# Mutating a minibinder against a bacterial RES domain-containing protein

Target, a bacterial RES domain-containing protein: MNLAGLRALLPGVAPRTNTWYRIIDARFTSEIDEIAHTVLYSWRYNPKGEFGVLYLALSADCAYRERLRQAHGRAEDLPPLCVGTFKVRLTKCLDLTSPPVCAKLGIAASRLLSTNDFSVAQSIAREARRVGFEAIVAPSAVGDDCRNLVVFKDKLLPPSRCICDPESIQSYP

Starting binder: LIFSDLTPAEQAVARELRRLLRAHLRAGGDDDLRDQILALGDANPRAWRVVKSEAMRIIQDEARKKEAAQ

This is the structural model for those sequences.
């Protein structure tokens, strides 16, 4: 893995779409854009205690499939959920769905989808955040039709936006 | 809901939650501190809600302190 190659990939790209989605427990709708919880735990693209991230999905269905996967396919184990729509305007994203990008970093794309070893994804996120990327466009373990946008909210550049439309928040499914 | 909306007792809890969160960040992640934060937050939901809304600023502050110390 060649993390030194990350600086050479700047300035990155803008995301292909400006509308992204997040699903949370319906009890916490006022916190849909908060990152406090992600800093308490290690997750695929954030090591605990270093920085928090905002995880967004390409579609509401993709976000739901992620929650269902976390519940081992058991929809009956899910709490009541809500979905919110985020309007995103970013310029410096690292696109890990791009085969040339993965080749430059010397990583197999399958390593980004590991269910038990986040060290590769976390190392990339730490370095990408450090060198000035605002977000990562990531492949999703729930399907080839799904992507995640992993936003470093505390590193957004002044013209950039990542805002939940409060009128969009609704029960899901 | 902001800090000034809290009762004095809730404000004291919010200050402790802030302190624990900053300590968790300084330690680079600490499971015992996380568990203390969650236990105190579960017992004091209004105070925890306020501190959660402040978390991005607290994270930024702690990151700047670490950079300045290097």
């Amino acid at each position: 893995m060649n993390l030194a190659g990350l600086r050479a990939l700047l300035p990155g790209v803008a995301p292909r779409t400006n509308t992204w989605y997040r699903i949370i427990d319906a009890r916490f709708t006022s916190e849909i854009d908060e990152i406090a919880h992600t800093v308490l735990y290690s997750w695929r693209y954030n090591p605990k205690g270093e920085f928090g991230v905002l995880y967004l999905a390409l579609s509401a269905d993709c976000a739901y499939r992620e929650r269902l996967r976390q519940a081992h396919g058991r929809a009956e184990d899910l709490p009541p959920l809500c979905v919110g729509t985020f309007k995103v305007r970013l310029t410096k994203c690292l696109d890990l769905t791009s085969p040339p990008v993965c080749a430059k970093l010397g990583i197999a794309a399958s390593r980004l989808l590991s269910t038990n070893d986040f060290s590769v994804a976390q190392s990339i996120a730490r370095e990408a955040r450090r060198v000035g990327f605002e977000a990562i466009v990531a492949p999703s373990a729930v399907g080839d039709d799904c992507r995640n946008l992993v936003v470093f909210k505390d590193k957004l550049l002044p013209p950039s936006r990542c805002i939940c439309d409060p009128e969009s928040i609704q029960s899901y499914p | 809901l902001i800090f000034s909306d809290l009762t004095p007792a809730e404000q004291a809890v919010a200050r402790e939650l802030r302190r624990l969160l900053r300590a968790h960040l300084r330690a680079g992640g600490d499971d015992d501190l996380r568990d203390q934060i969650l236990a105190l937050g579960d017992a004091n939901p209004r105070a925890w809600r306020v501190v959660k809304s402040e978390a991005m600023r607290i994270i930024q502050d702690e990151a700047r302190k670490k950079e300045a110390a290097q």

Every structure and binding outcome here is a computer prediction, not a measurement.

## Around target Leu40, Asp154 and Glu31

Problem: What does His24→Phe + Met56→Pro + Gln60→Arg do to the binder? His24 touches target Leu40 and hydrogen-bonds to Val39's backbone. Met56 meets target Ile35, Lys153 and Asp154, while Gln60 touches that aspartate and bonds to its backbone.

Solution: This mutant is predicted to strengthen binding and becomes the incumbent, the design carried forward. Phe24 trades the hydrogen bond for broader packing across target Val39, Leu40, Lys48 and Gly49, and binder Gly29 gains a backbone bond to Lys48. Pro56 loses target Lys153, while Arg60 keeps the bond to Asp154. This comparison cannot apportion credit.

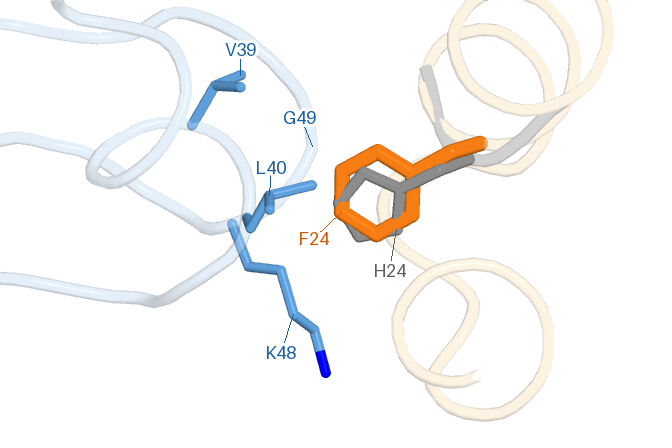
His24→Phe beside target Val39, Leu40, Lys48 and Gly49, with the old side chain gray, the new orange and the target's residues blue. Only one of the repeated predictions is pictured each time, with dashes for its possible hydrogen bonds; the text goes by what most predictions agree on, which may be fewer bonds.

Problem: Binder Arg34 rests against target Leu40 and Tyr41, near the like-charged Lys48. How does Arg34→Val fare?

Solution: It is predicted to weaken binding greatly. Valine only grazes Leu40 and Tyr41, binder Gly29 loses its bond, and binder Leu38 leaves Leu40. Arginine's reach probably outweighs any repulsion.

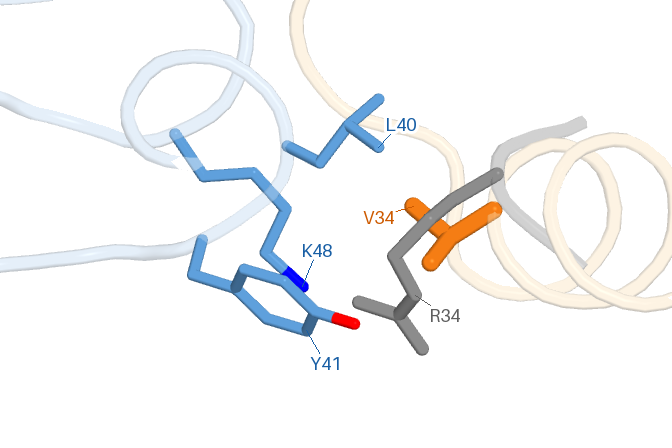
Arg34→Val beside target Leu40, Tyr41 and Lys48.

Problem: Binder Lys52 forms a salt bridge with target Glu31 and touches Ala36. What follows from Lys52→Ala?

Solution: Predicted binding strengthens, making this the incumbent. Ala52 touches target Glu34, while binder Trp48 gains a hydrogen bond to target Glu31 and contact with Ala36 and His37. The smaller residue may let tryptophan settle in, repaying the lost salt bridge.

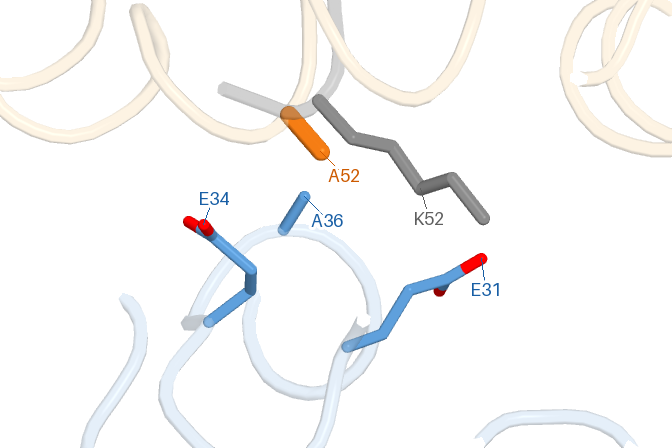
Lys52→Ala beside target Glu31, Glu34 and Ala36.

Problem: What about Phe24→Met + Arg34→Ile + Pro56→Leu? On the target, Phe24 covers Val39, Leu40, Lys48 and Gly49, Arg34 meets Leu40 and Tyr41, and Pro56 meets Ile35 and Asp154.

Solution: The combination is predicted to weaken binding sharply. No reliable bound arrangement emerges, so contacts cannot explain the loss.

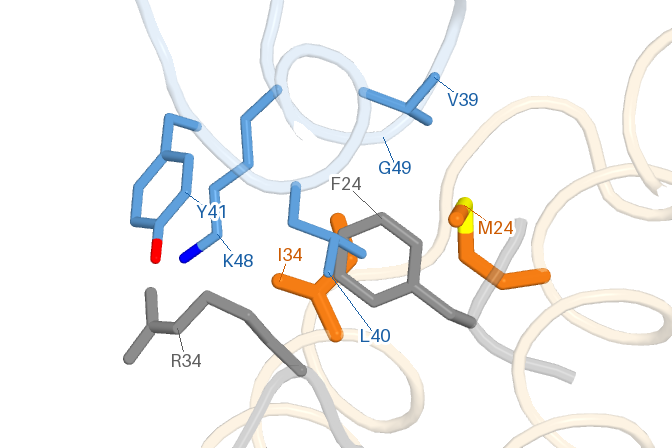
Phe24→Met + Arg34→Ile beside target Val39, Leu40, Tyr41, Lys48 and Gly49.

Problem: What happens with Phe24→Ile, which replaces the ring spanning target Val39, Leu40, Lys48 and Gly49?

Solution: Binding is predicted to weaken. Ile24 reaches only Leu40, binder Gly29 loses its bond, and binder Leu25 shifts from target Gly49 to Glu50. Hydrophobicity alone seems insufficient without the ring's breadth.

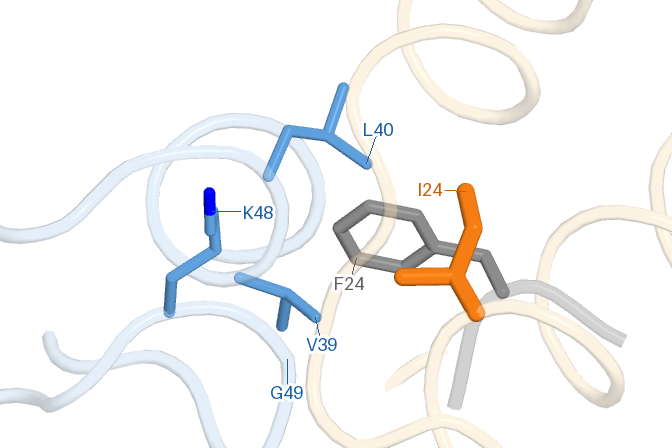
Phe24→Ile beside target Val39, Leu40, Lys48 and Gly49.

## The binder's second and third helices

Problem: How does Arg34→Asp + Trp48→Tyr + Ser53→Lys fare? On the target, Arg34 lies against Leu40 and Tyr41, Trp48 engages Glu31, Ala36 and His37, and Ser53 brushes Glu34.

Solution: Much weaker binding is predicted, and the binder cannot be placed with confidence. Shortening residue 34 may contribute, as valine suggested, but the mutations are not separated.

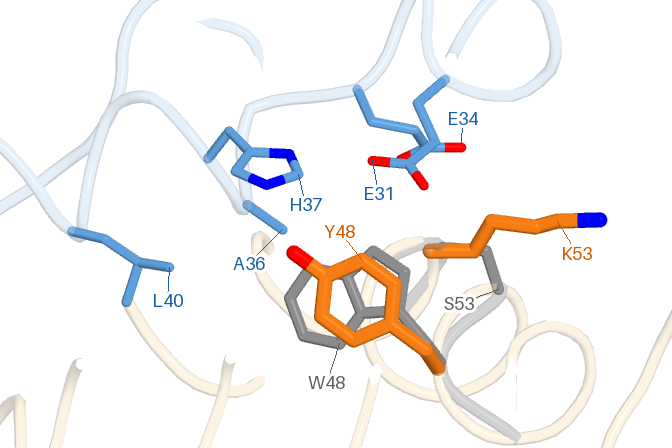
Trp48→Tyr + Ser53→Lys overlaid on the incumbent's pose, near target Glu31, Glu34, Ala36 and His37.

Problem: Binder Leu38 sits against target Leu40. What does Leu38→Tyr do?

Solution: It is predicted to weaken binding severely, although tyrosine touches both Leu40 and Tyr41. The contacts don't explain this; its bulk or hydroxyl may fit poorly.

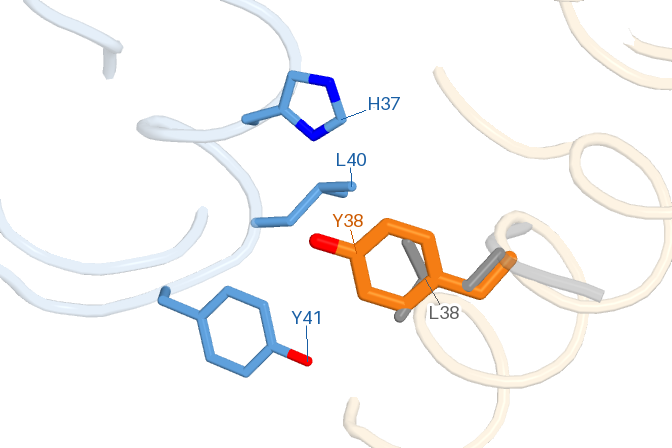
Leu38→Tyr beside target His37, Leu40 and Tyr41.

Problem: What comes of Leu38→Asn + Arg49→Ser + Arg60→Lys? The old residues contact target Leu40, Ser30 and the Asp154 backbone, respectively.

Solution: Predicted binding weakens greatly, leaving no dependable model of the complex. A polar asparagine beside Leu40 is one possible cause, but any of these mutations could contribute.

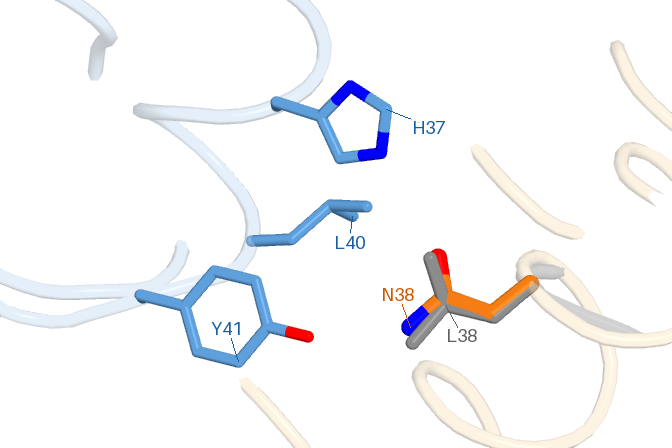
Leu38→Asn overlaid on the incumbent's pose, near target His37, Leu40 and Tyr41.

Problem: Binder Arg49 leans on target Ser30. What is the effect of Arg49→His?

Solution: This mutation alone is predicted to weaken binding sharply. Arginine's length or charge may matter, but the mutant's placement is too uncertain to tell.

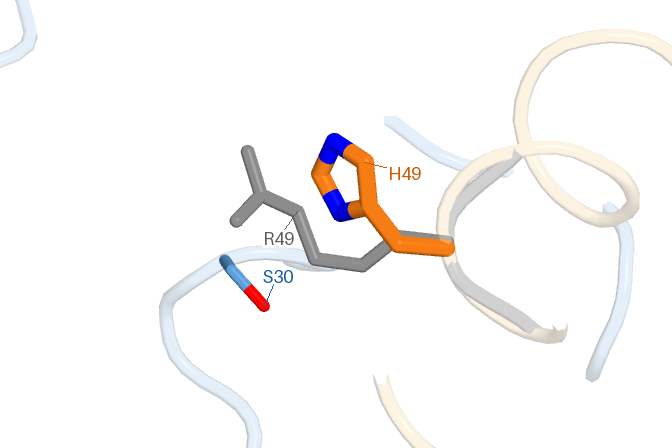
Arg49→His overlaid on the incumbent's pose, near target Ser30.

Problem: Binder Arg60 hydrogen-bonds to the backbone of target Asp154. How does Arg60→Tyr compare?

Solution: The prediction is weaker binding. The binder docks differently, with Tyr60 against target Phe28 and Glu31, suggesting that the Asp154 bond helps set its orientation.

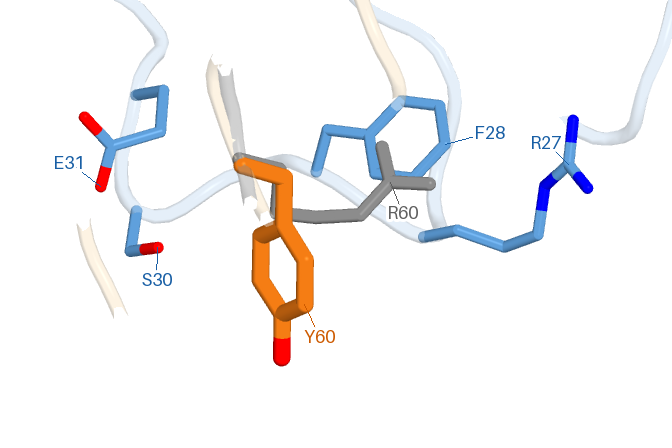
Arg60→Tyr with the old binder overlaid on the new pose, near target Arg27, Phe28, Ser30 and Glu31.

## Around target Val39, Lys48 and Ala36

Problem: What if Phe24→His restores the starting residue where phenylalanine covers target Val39, Leu40, Lys48 and Gly49?

Solution: The reversal is predicted to weaken binding. Histidine regains the Val39 backbone bond and touches Leu40, but misses Lys48 and Gly49, and binder Gly29 loses its bond. This isolates a benefit of Phe24, probably its broad nonpolar face.

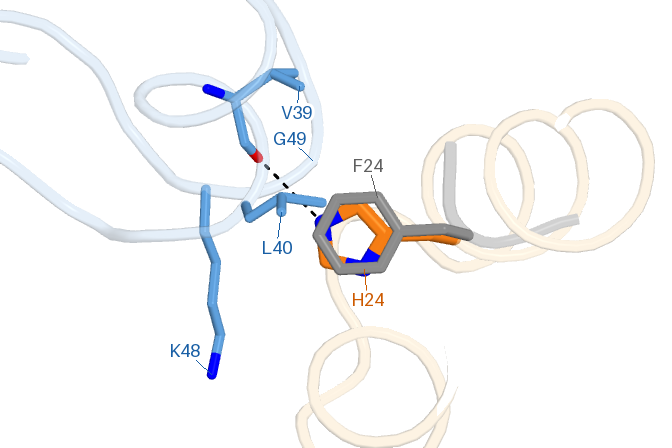
Phe24→His beside target Val39, Leu40, Lys48 and Gly49.

Problem: Gly29, in a binder loop, bonds through its backbone to target Lys48. What does Gly29→Asp bring?

Solution: Binding is expected to weaken. Aspartate touches Lys48 and forms a salt bridge with it, but binder Phe24 loses target Val39. Glycine's backbone freedom may suit this turn better than added charge.

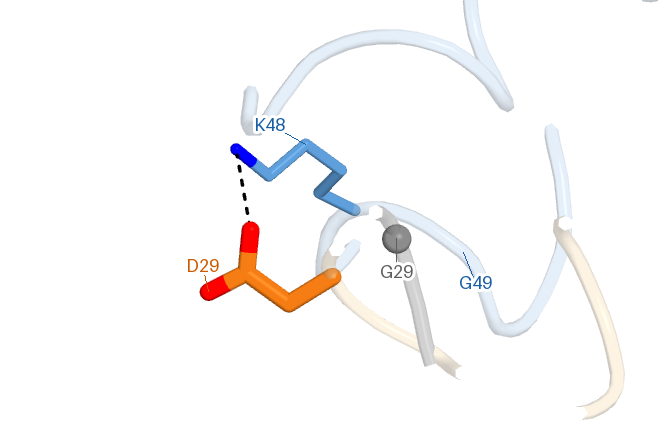
Gly29→Asp beside target Lys48 and Gly49.

Problem: Binder Val51, in the third helix, makes no consistent contact with the target. What does Val51→Phe do?

Solution: It is predicted to strengthen binding, and the mutant becomes the incumbent. Phe51 only skims target Ala36, but binder Leu25 gains contact with target Glu50, and binder Ile59 and Arg60 settle against target Asp154. The effect is probably indirect, perhaps through adjusted helix packing.

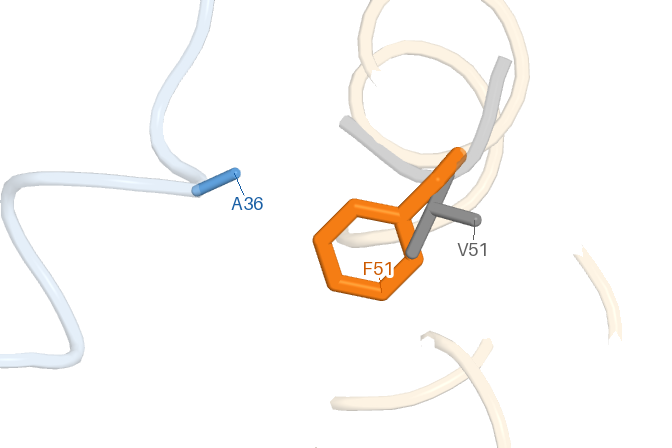
Val51→Phe beside target Ala36.

Problem: How does Phe24→His + Ala52→Lys + Pro56→Ala fare? On the target, Phe24 now touches Leu40, Lys48 and Gly49, Ala52 touches Glu34, and Pro56 touches Ile35, Lys153 and Asp154.

Solution: Together they are predicted to weaken binding greatly. The Val39 hydrogen bond and Glu31 salt bridge to the target return, but Ala56 keeps only Ile35. Binder Trp48 loses target Ala36 and His37, again suggesting that Lys52 hinders it, though no mutation is isolated here.

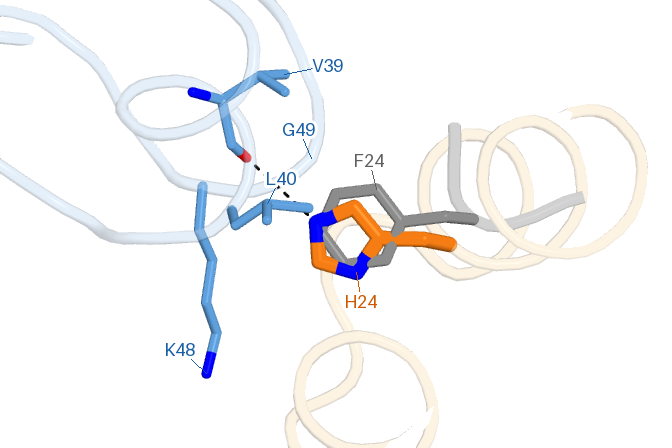
Phe24→His beside target Val39, Leu40, Lys48 and Gly49.

Problem: Binder Leu21, in the first helix, just brushes target Val39. What follows from Leu21→Lys?

Solution: Predicted binding weakens sharply, with no trustworthy docking to inspect. Leucine may support the binder's hydrophobic core, where a charge would be costly.

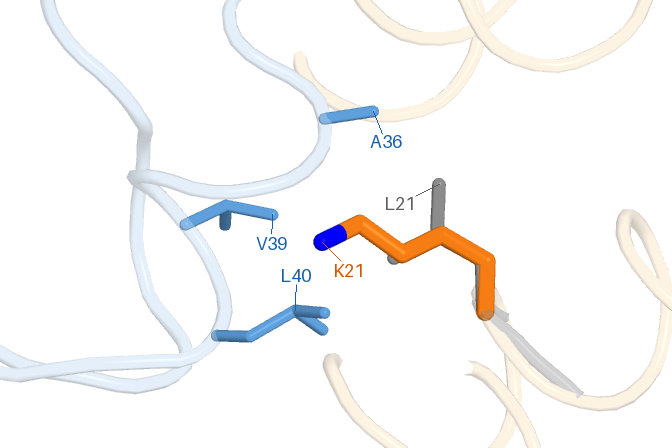
Leu21→Lys overlaid on the incumbent's pose, near target Ala36, Val39 and Leu40.

Problem: Binder Phe24 lies across target Leu40, Lys48 and Gly49. What does Phe24→Met do on its own?

Solution: It is predicted to weaken binding greatly. Methionine touches target Val39 and Leu40 but misses Lys48 and Gly49, and binder Leu25 also loses Gly49. A flexible chain apparently cannot replace the flat ring.

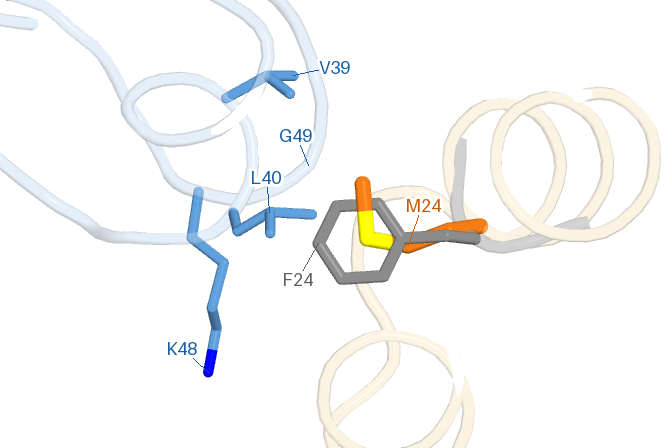
Phe24→Met beside target Val39, Leu40, Lys48 and Gly49.

## The whole interface

The best design carries His24→Phe + Val51→Phe + Lys52→Ala + Met56→Pro + Gln60→Arg. Its interface is confidently modelled, and it is predicted to bind far more strongly than the starting binder.

Final binder: LIFSDLTPAEQAVARELRRLLRAFLRAGGDDDLRDQILALGDANPRAWRVFASEAPRIIRDEARKKEAAQ

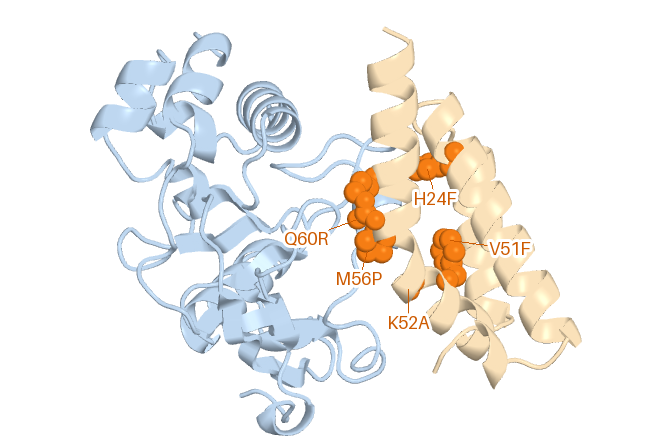
The final complex, with the target pale blue, the binder pale orange and side chains that differ from the start as orange spheres.

The predictions favor surrounding target Leu40 with binder Phe24, Arg34, Ile37 and Leu38. That means a broad nonpolar ring at 24, a long side chain at 34 and leucine rather than tyrosine at 38. Binder Gly29 and Asp31 hold target Lys48.

Along the binder's third helix, they favor Phe51 and a small residue at 52, with Trp48 against target Ala36 and His37. Binder Pro56 and Ile59 cover target Ile35, and Arg60 bonds to the backbone of target Asp154.

They argue against trading packing for an extra salt bridge or hydrogen bond, and against treating binder Leu21 or Arg49 as dispensable because their target contacts look minor.